Target, a Dabb family protein from Oceanospirillaceae: MLQHYITLKFKEGTPEAHRDEFCRRMLALQESIDEVKEIQIGRDIVNEARSWHLLIKLVVADIDSLKRYQAHPEHQALIAFNGPYVDVIGVVDFNNFI

Starting antibody Fv: VH: QVQLKESGPGLVAPSQSLSITCTVSGFSPTSPRDHWVRQPPGKGLEWLGVIFDNGNTLYNSALMSRVSISKDNSKSQVFLKMKSLQTDDTAMYYCARRLVGEDGTTHGLQYWGQGTSVTVSS VL: QAVVTQESALTTSPGETVTLTCRSSTGAIMDYHQPNWVQEKPDHLFTGLIGGTSNRSPGVPARFSGSLIGDKAALTITGAQTEDEAIYFCALLYAADRVFGGGTKLTVL

The two are predicted to dock like this:
């Protein structure tokens, strides 16, 4: 299984309601996109200058599945919904934890 | 072969809370997703929410301030809690299980319980 | 709020092919709306027939098939049986909300 981990930081002043709706829609991709095996979302609680706001775990079968996921219309719609509020995104892709 | 059975209070007074237990038996070979759905008398179905295998939940956006779904995997039970009940919350309440195949094939809400009747009345 | 619309009632005869439809107020139904078809028989007996547009659940008779036709989702019963007399609901996923249609009562005479 391929582990697709995303770190996300929202722009300053992003409403809490938007952040909550993004998390709802992100979790719902488990229902709308067959390639998605699992999604988990962690919200940061420490809030330091170097802190991200969210950590998102997404599990897919392989790299080809990741590419189909990324091209999927519901993923693209989520990107369009969230994009105006995104400051920074980080990504790590791997098969196994060490 | 999966079987679901709801157990609830039957009668609830207005403004009180509702708790319903769904007991699941039988084999579930993949990551199950358990939904709650209700049907008011003489009306259609209303989706309340879902709990995923990992414990994450999604709720009907119109009801999410009042709805909570949880589970206890050791007892094969899924729980619905609703607060601040009113008479229009009177309905049959169902749990339903959706299975996702190991190949990623999604099936419908395949297995349903028999439902439990909840009446909200003083 | 999205509205899911179904025929209120349809009548067919044993052996005939009947198609039930599901329409979205938001436009064309796509696979990512995850069309689901559920059958309700007397005494609140619910069974899931179809998920993911066309994926028949195990044990569902082969005469039931799901598809997208034009802008709608469809449930087709090829060679209807008298035991197929029931109420049929479709459900669609709109981002994070699942919405049921009003149901179609199918009469088999």
């Amino acid at each position: 299984m391929l582990q697709h981990y995303i770190t996300l930081k929202f722009k300053e002043g992003t409403p809490e309601a938007h952040r909550d709706e993004f998390c709802r829609r992100m979790l719902a991709l488990q229902e709308s996109i067959d390639e998605v095996k699992e999604i988990q979302i962690g919200r940061d609680i420490v809030n330091e200058a170097r802190s991200w706001h969210l950590l998102i775990k997404l599990v897919v079968a392989d790299i080809d599945s990741l590419k189909r996921y990324q091209a999927h219309p519901e993923h693209q719609a989520l990107i369009a919904f969230n994009g105006p509020y995104v400051d920074v995104i980080g990504v790590v892709d791997f098969n196994n934890f060490i | 072969q999966v079987q679901l059975k709801e157990s609830g209070p039957g009668l609830v007074a207005p403004s009180q809370s509702l708790s319903i237990t769904c007991t699941v038996s039988g084999f579930s070979p993949t990551s199950p997703r358990d939904h709650w759905v209700r049907q008011p008398p003489g009306k259609g179905l209303e989706w309340l929410g879902v709990i995923f295998d990992n414990g994450n939940t999604l709720y009907n956006s119109a009801l999410m301030s009042r709805v909570s779904i949880s589970k206890d995997n050791s007892k094969s039970q899924v729980f619905l809690k609703m607060k601040s009940l009113q008479t229009d919350d009177t309905a049959m309440y169902y749990c339903a299980r959706r299975l996702v195949g190991e190949d990623g094939t999604t099936h419908g809400l395949q297995y349903w319980g028999q439902g439990t009747s909840v009446t909200v009345s003083s | 709020q999205a509205v899911v619309t179904q025929e209120s009632a349809l009548t067919t005869s044993p052996g005939e092919t009947v198609t039930l439809t599901c329409r979205s107020s938001t436009g064309a139904i796509m696979d990512y709306h995850q069309p689901n078809w559920v059958q309700e028989k007397p005494d609140h007996l619910f069974t899931g027939l179809i998920g993911g547009t066309s994926n028949r659940s195990p044990g569902v008779p082969a005469r039931f098939s799901g598809s997208l036709i034009g802008d709608k989702a469809a449930l087709t019963i090829t060679g209807a049986q008298t035991e197929d007399e029931a109420i049929y609901f479709c459900a669609l996923l709109y981002a994070a909300d699942r919405v049921f249609g009003g149901g179609t009562k199918l009469t088999v005479l």

The site runs along a helical stretch of the target from Arg24 to Ser32, through Asp34 in a loop, to a strand carrying Glu38, Ile39 and Gln40. Glu74 lies on another helix. At the start, target Glu31 forms salt bridges with heavy Arg33, heavy Arg98 and light Arg98, while target Arg24 pairs with light Asp97.

Binder residues are marked heavy or light and numbered sequentially along each chain; unmarked residues belong to the target. Each candidate is compared with the parent sequence, the best design up to that point. All structures and binding effects here are computed, not measured.

## Candidate 1

How would you describe the impact of heavy P29L on binding?

Result: Negligible, most likely. Neither proline nor leucine at this CDR-H1 position makes steady contact with the target, and the parent sequence stays.

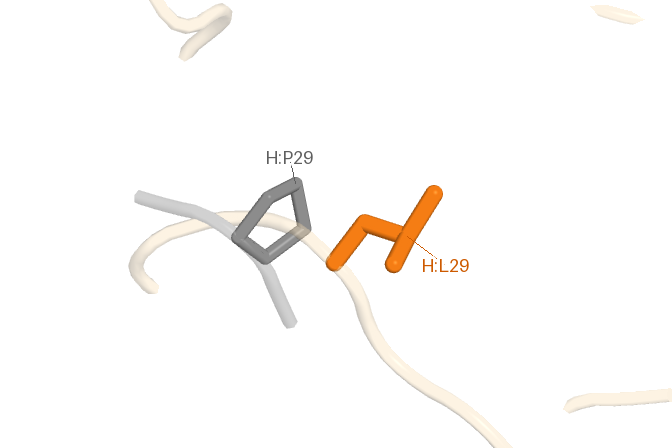
Heavy P29L, with the old side chain gray and the new one orange; target residues, blue in these close-ups, are too distant to appear here. Each close-up shows one of several predicted models, with close polar atoms joined by dashes; the description keeps to bonds found in a majority of the models.

## Candidate 2

Would heavy R98H with light Q34Y bind better or worse than the parent sequence?

Result: Worse, by prediction, so neither is kept. In CDR-H3, the shorter, mostly neutral histidine only grazes Glu31, where arginine formed a salt bridge. In CDR-L1, light Tyr34 keeps the packing against Glu31 and Ser32 and adds a hydrogen bond to Asp34. The lost salt bridge is the likelier cost.

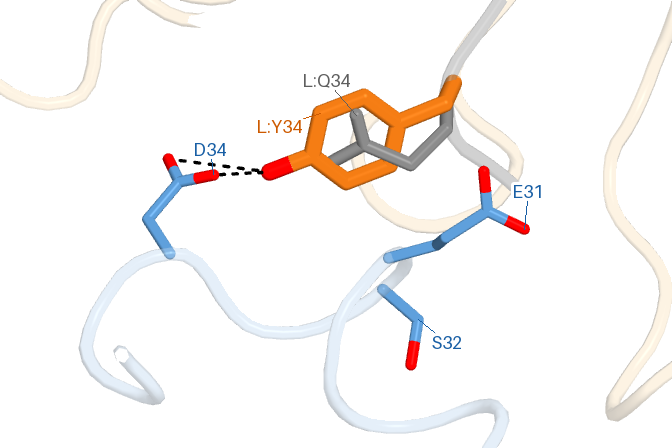
Light Q34Y beside target Glu31, Ser32 and Asp34.

## Candidate 3

Does heavy N56S make the antibody bind better?

Result: Yes, predicted binding goes up, and this becomes the parent sequence. The CDR-H2 asparagine lay against Leu27 and hydrogen-bonded to the Ile39 backbone, whereas serine hardly reaches either. However, heavy Asn54 gains packing on Gln40, and light Ala96 on Arg25. The smaller side chain may let its surroundings settle closer.

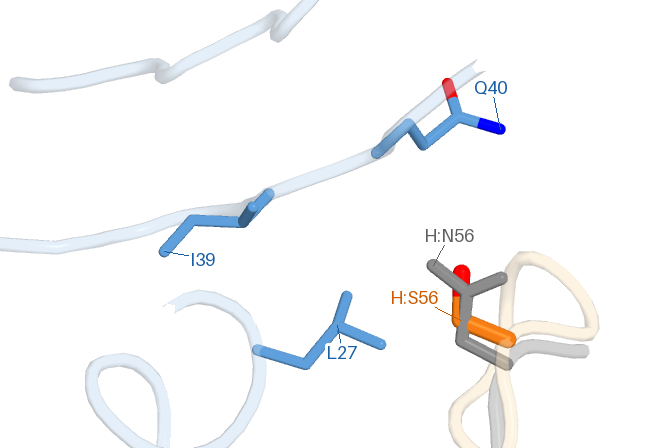
Heavy N56S near target Leu27, Ile39 and Gln40.

## Candidate 4

Could heavy H107R with light M30K/Y32G give a tighter hold on the target?

Result: Yes, a tighter hold is predicted, and all three carry forward. Heavy 107 and light 30 make no steady target contact before or after. Glycine at light 32 in CDR-L1 gives up the tyrosine's packing on His72, Pro73 and Glu74, while heavy Thr106 gains a hydrogen bond to Asp34. These contacts do not clearly explain the gain or credit any one replacement.

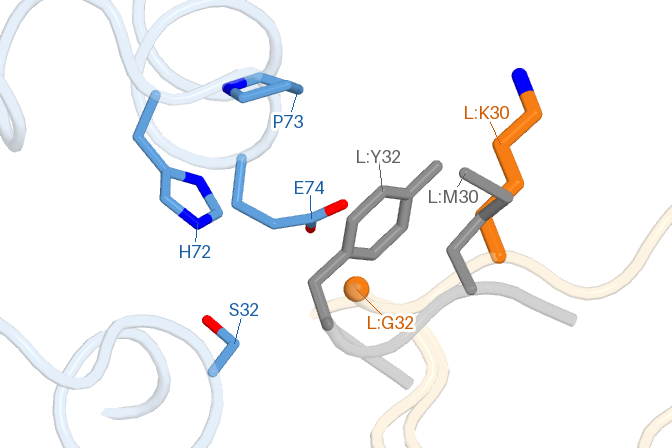
Light M30K/Y32G with target Ser32, His72, Pro73 and Glu74.

## Candidate 5

If light Q34Y/Y94F were made, would the antibody lose grip?

Result: No, its modelled grip tightens, and both join the parent sequence. Light Tyr34 trades glutamine's hydrogen bond to the Ser32 backbone for one to Asp34, displacing heavy Thr106 as that residue's partner, and packs against Glu31, Ser32 and Asp34. Heavy His35 gains a hydrogen bond to Glu31. Light 94 stays out of contact, so the tyrosine, offering both a broad ring and a hydroxyl, is the plausible but unproven contributor.

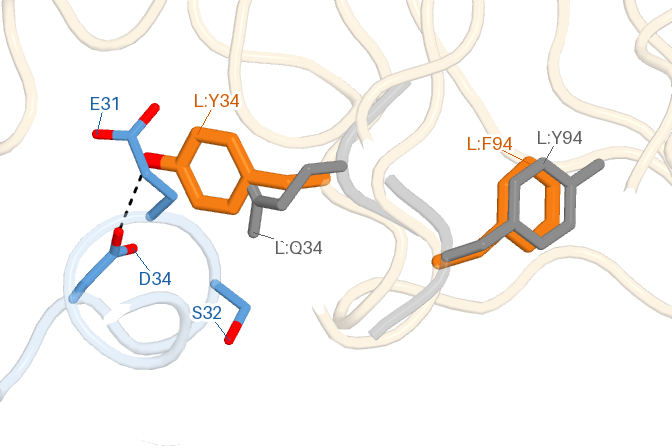
Light Q34Y/Y94F with target Glu31, Ser32 and Asp34.

## Candidate 6

What impact would heavy L58V with light S57F have on binding?

Result: Strongly negative, most likely, and both are dropped. In CDR-H2, heavy Leu58 rests on Arg24 and Ala28; the shorter valine rests on Leu27 and Ala28. Light 57, in CDR-L2, has no steady contact in either form. A few neighboring contacts disappear, including a hydrogen bond from the light Ala96 backbone to Arg24, but this pair alone cannot show which replacement is responsible.

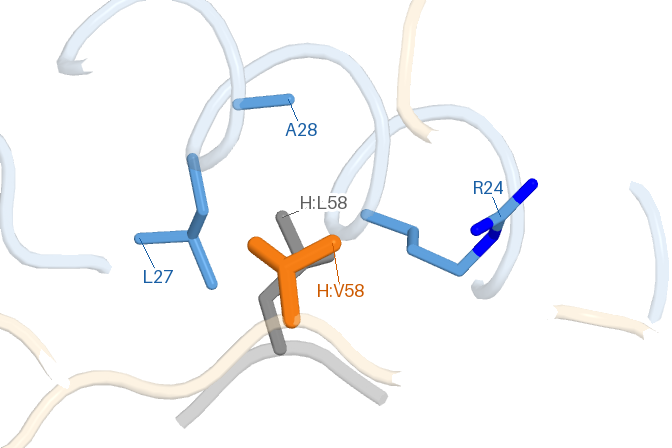
Heavy L58V against target Arg24, Leu27 and Ala28.

## Candidate 7

Would heavy L58Y bind better or worse than the parent sequence?

Result: Far worse in the prediction, so leucine stays. The complex cannot be placed reliably, leaving no new contacts to interpret. An aromatic ring may be too bulky for the space beside Arg24 and Ala28.

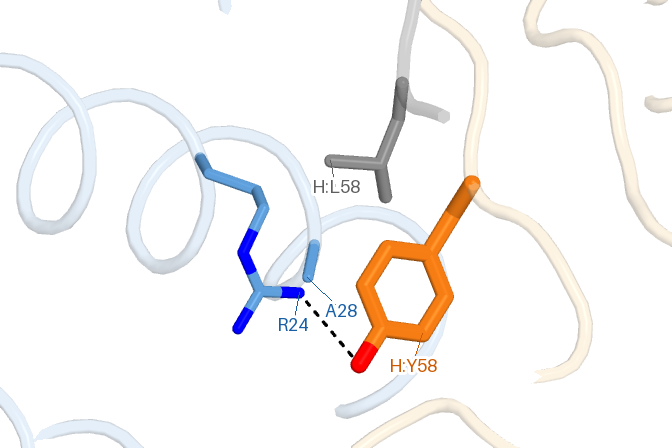
Heavy L58Y with target Arg24 and Ala28.

## Candidate 8

Does heavy N54D/S56G with light A95V improve binding?

Result: No, predicted binding falls sharply, and none is retained. Heavy Asn54 in CDR-H2 hydrogen-bonds to Glu38 and the Ile39 backbone. Aspartate loses both bonds and sets a negative charge beside Glu38, a likely source of harm. Heavy Gly56 loses serine's faint contacts, while light Val95 touches Arg25 as alanine did.

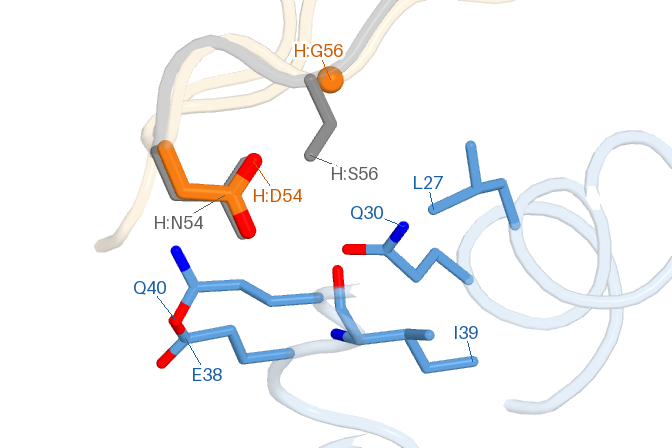
Heavy N54D/S56G near target Leu27, Glu38, Ile39 and Gln40.

## Candidate 9

Could heavy R33H with light S57F strengthen the hold?

Result: No, a much looser hold is expected, and the parent sequence stands. In CDR-H1, histidine still hydrogen-bonds to Glu31 but loses arginine's salt bridge and its bond to the Gln30 backbone. Light Tyr34 also loses its bond to Asp34. Light Phe57 again makes no steady contact, though its presence in two poor candidates raises suspicion.

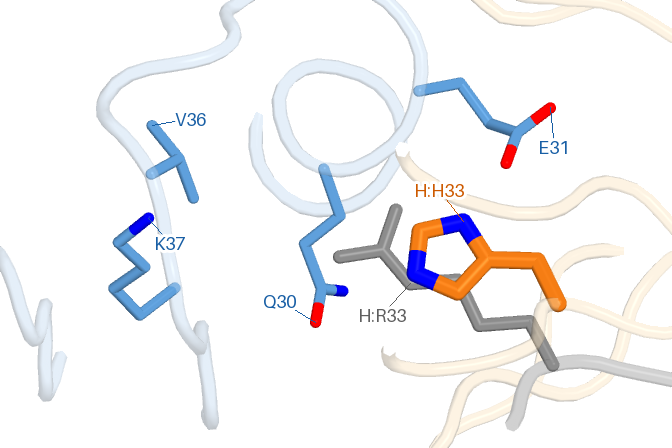
Heavy R33H beside target Gln30 and Glu31.

## Candidate 10

Would the antibody lose grip with heavy R33H and light Y34F?

Result: Yes, its computed grip loosens, so neither is adopted. Heavy His33 again offers Glu31 a hydrogen bond in place of a salt bridge. Lacking a hydroxyl, light Phe34 cannot bond to Asp34 and packs only on Ser32, while light Leu93 loses its packing on Glu31 and Ser32. Either replacement could contribute.

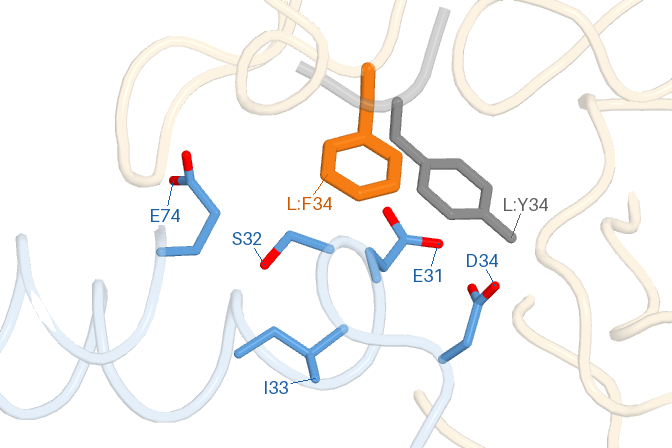
Light Y34F near target Glu31, Ser32 and Asp34.

## Candidate 11

How would heavy L58P/R107Y affect binding?

Result: Very negatively, most likely, and both are discarded. Heavy Pro58 touches Leu27 in place of Arg24 and Ala28, and light Tyr34 loses packing on Glu31 and Asp34. Proline may distort the local backbone, although the change at heavy 107, still out of contact, cannot be excluded.

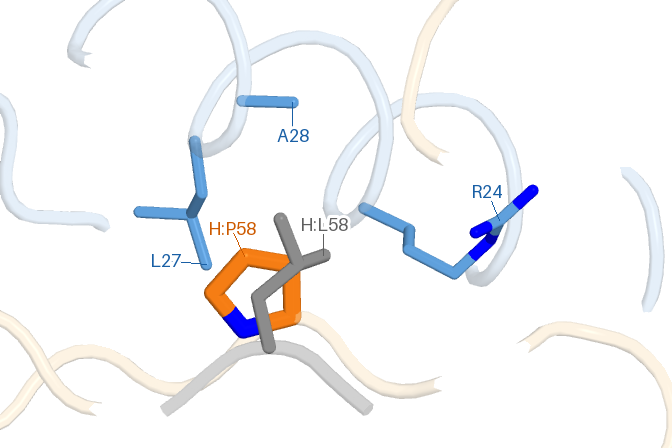
Heavy L58P with target Arg24, Leu27 and Ala28.

## Candidate 12

Would heavy L58V/Q110D with light Y34N bind better or worse?

Result: Neither; the prediction is about the same, and the parent sequence remains. Heavy Val58 shifts onto Leu27, and heavy 110 in CDR-H3 stays clear of the target. Light Asn34 gives up the tyrosine's contacts but hydrogen-bonds to the Glu31 backbone, while heavy Thr106 bonds to Asp34. These new polar contacts may compensate.

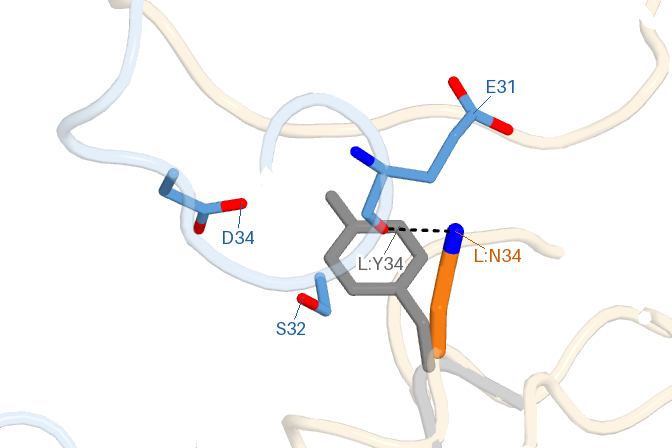
Light Y34N beside target Glu31, Ser32 and Asp34.

## Candidate 13

Does heavy L58A with light Y34R make binding stronger?

Result: No, it is predicted to bind worse, and neither is kept. Light Arg34 forms a salt bridge with Asp34 and still packs on Glu31 and Ser32, but heavy Ala58 has no steady target contact. Losing leucine's nonpolar packing may outweigh the new charge pair, though the arginine is not tested alone.

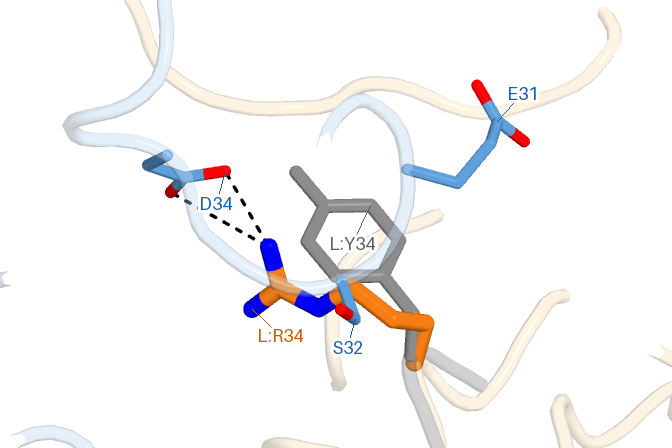
Light Y34R with target Glu31, Ser32 and Asp34.

## Candidate 14

Could heavy N54R with light G32H tighten the hold?

Result: No, the modelled hold is much looser, so both are set aside. Heavy Arg54 forms a salt bridge with Glu38, but loses the bond to the Ile39 backbone and approaches the positively charged Lys57. Light His32 adds packing and a hydrogen bond at Glu74. The lost backbone bond and charge repulsion may outweigh these additions, or filling light 32 may itself be costly.

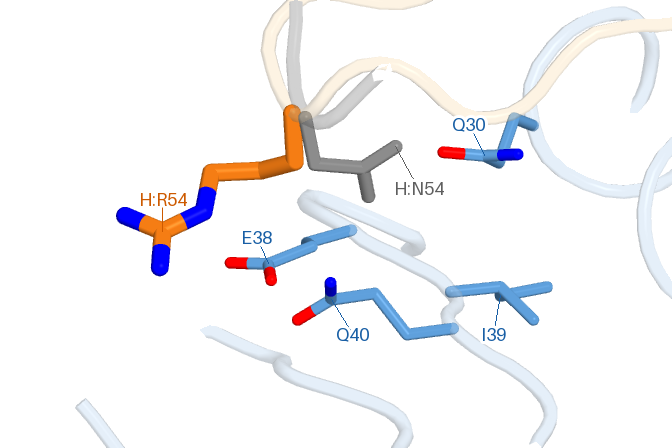
Heavy N54R near target Glu38, Ile39 and Gln40.

## Candidate 15

If heavy L58V were made alone, would the antibody lose grip?

Result: No, its predicted grip stays about the same, and leucine is retained. Valine moves from Arg24 and Ala28 to Leu27, apparently an acceptable exchange, even though heavy Met64 and the light Ala96 backbone lose contacts with Arg24. The large drop in candidate 6 therefore points to light S57F, alone or in combination, for reasons its contacts do not reveal.

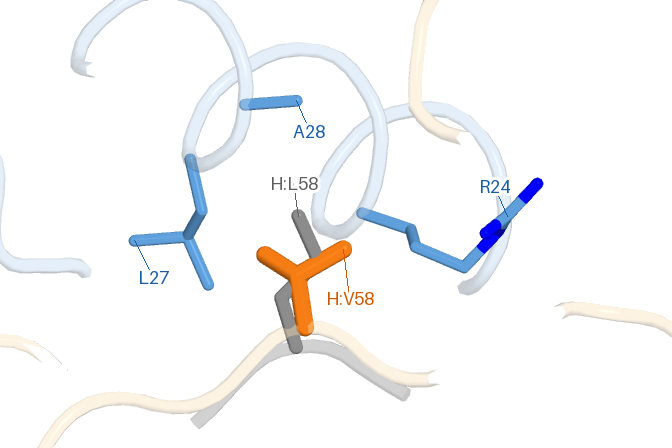
Heavy L58V beside target Arg24, Leu27 and Ala28.

## Candidate 16

What is the impact of heavy N54D/L58V with light L93V?

Result: Strongly negative, most likely, and the parent sequence is unchanged. Heavy Asp54 hydrogen-bonds to Gln40 but loses Glu38 and the Ile39 backbone. In CDR-L3, light Val93 scarcely reaches Glu31 and Ser32, which leucine covered. Since heavy L58V is tolerated alone, the other two are the likelier causes.

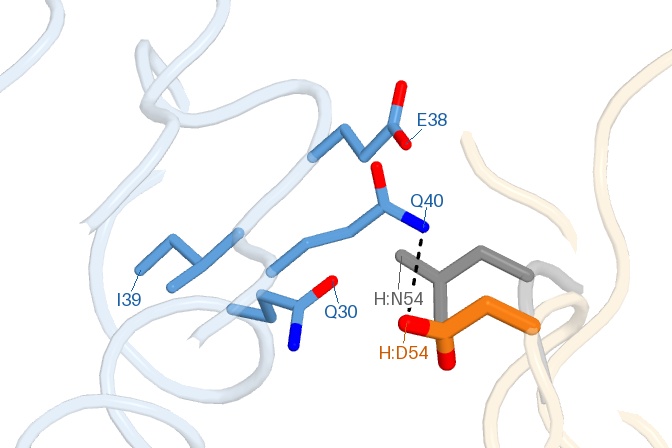
Heavy N54D near target Glu38, Ile39 and Gln40.

## The best design

Candidate 5 is the best overall, carrying heavy N56S/H107R and light M30K/Y32G/Q34Y/Y94F. It is predicted to bind far better than the starting antibody, with a confidently modelled interface.

Final sequence: VH: QVQLKESGPGLVAPSQSLSITCTVSGFSPTSPRDHWVRQPPGKGLEWLGVIFDNGSTLYNSALMSRVSISKDNSKSQVFLKMKSLQTDDTAMYYCARRLVGEDGTTRGLQYWGQGTSVTVSS VL: QAVVTQESALTTSPGETVTLTCRSSTGAIKDGHYPNWVQEKPDHLFTGLIGGTSNRSPGVPARFSGSLIGDKAALTITGAQTEDEAIYFCALLFAADRVFGGGTKLTVL

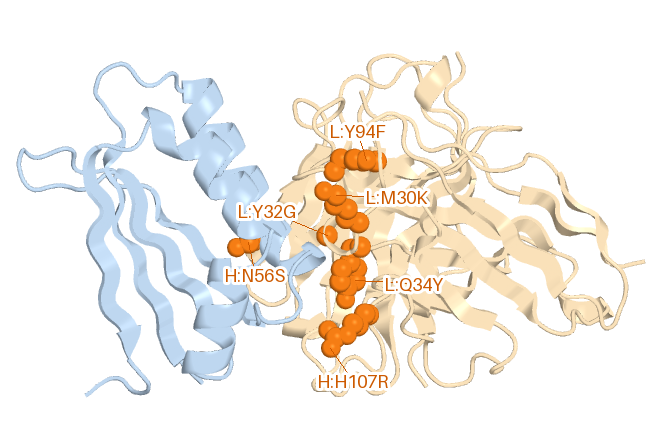
The final complex, with the target pale blue, the binder pale orange and the side chains that differ from the start as orange spheres.

## What this target wants

The predictions favor surrounding Glu31 with positive charges and hydrogen-bond donors: heavy Arg33, heavy His35, heavy Arg98 and light Arg98, with heavy Phe52 and light Leu93 packing alongside. At Arg24, the best design keeps a salt bridge from light Asp97 and backbone hydrogen bonds from heavy Tyr59 and light Ala96.

Along the target strand, they favor a neutral amide at heavy 54, able to bond to both Glu38 and the Ile39 backbone, with a small serine at heavy 56. Heavy 58 suits a medium aliphatic side chain, leucine or valine. Light 34 suits a hydrogen-bonding residue, tyrosine in the best design, although asparagine is tolerated in one combination. Large contacts with Glu74 appear dispensable.

The clearest thing to avoid is tyrosine at heavy 58. On evidence from combined replacements, the predictions also disfavor alanine or proline there, either charge at heavy 54, histidine in place of heavy Arg33 or heavy Arg98, and phenylalanine at light 57.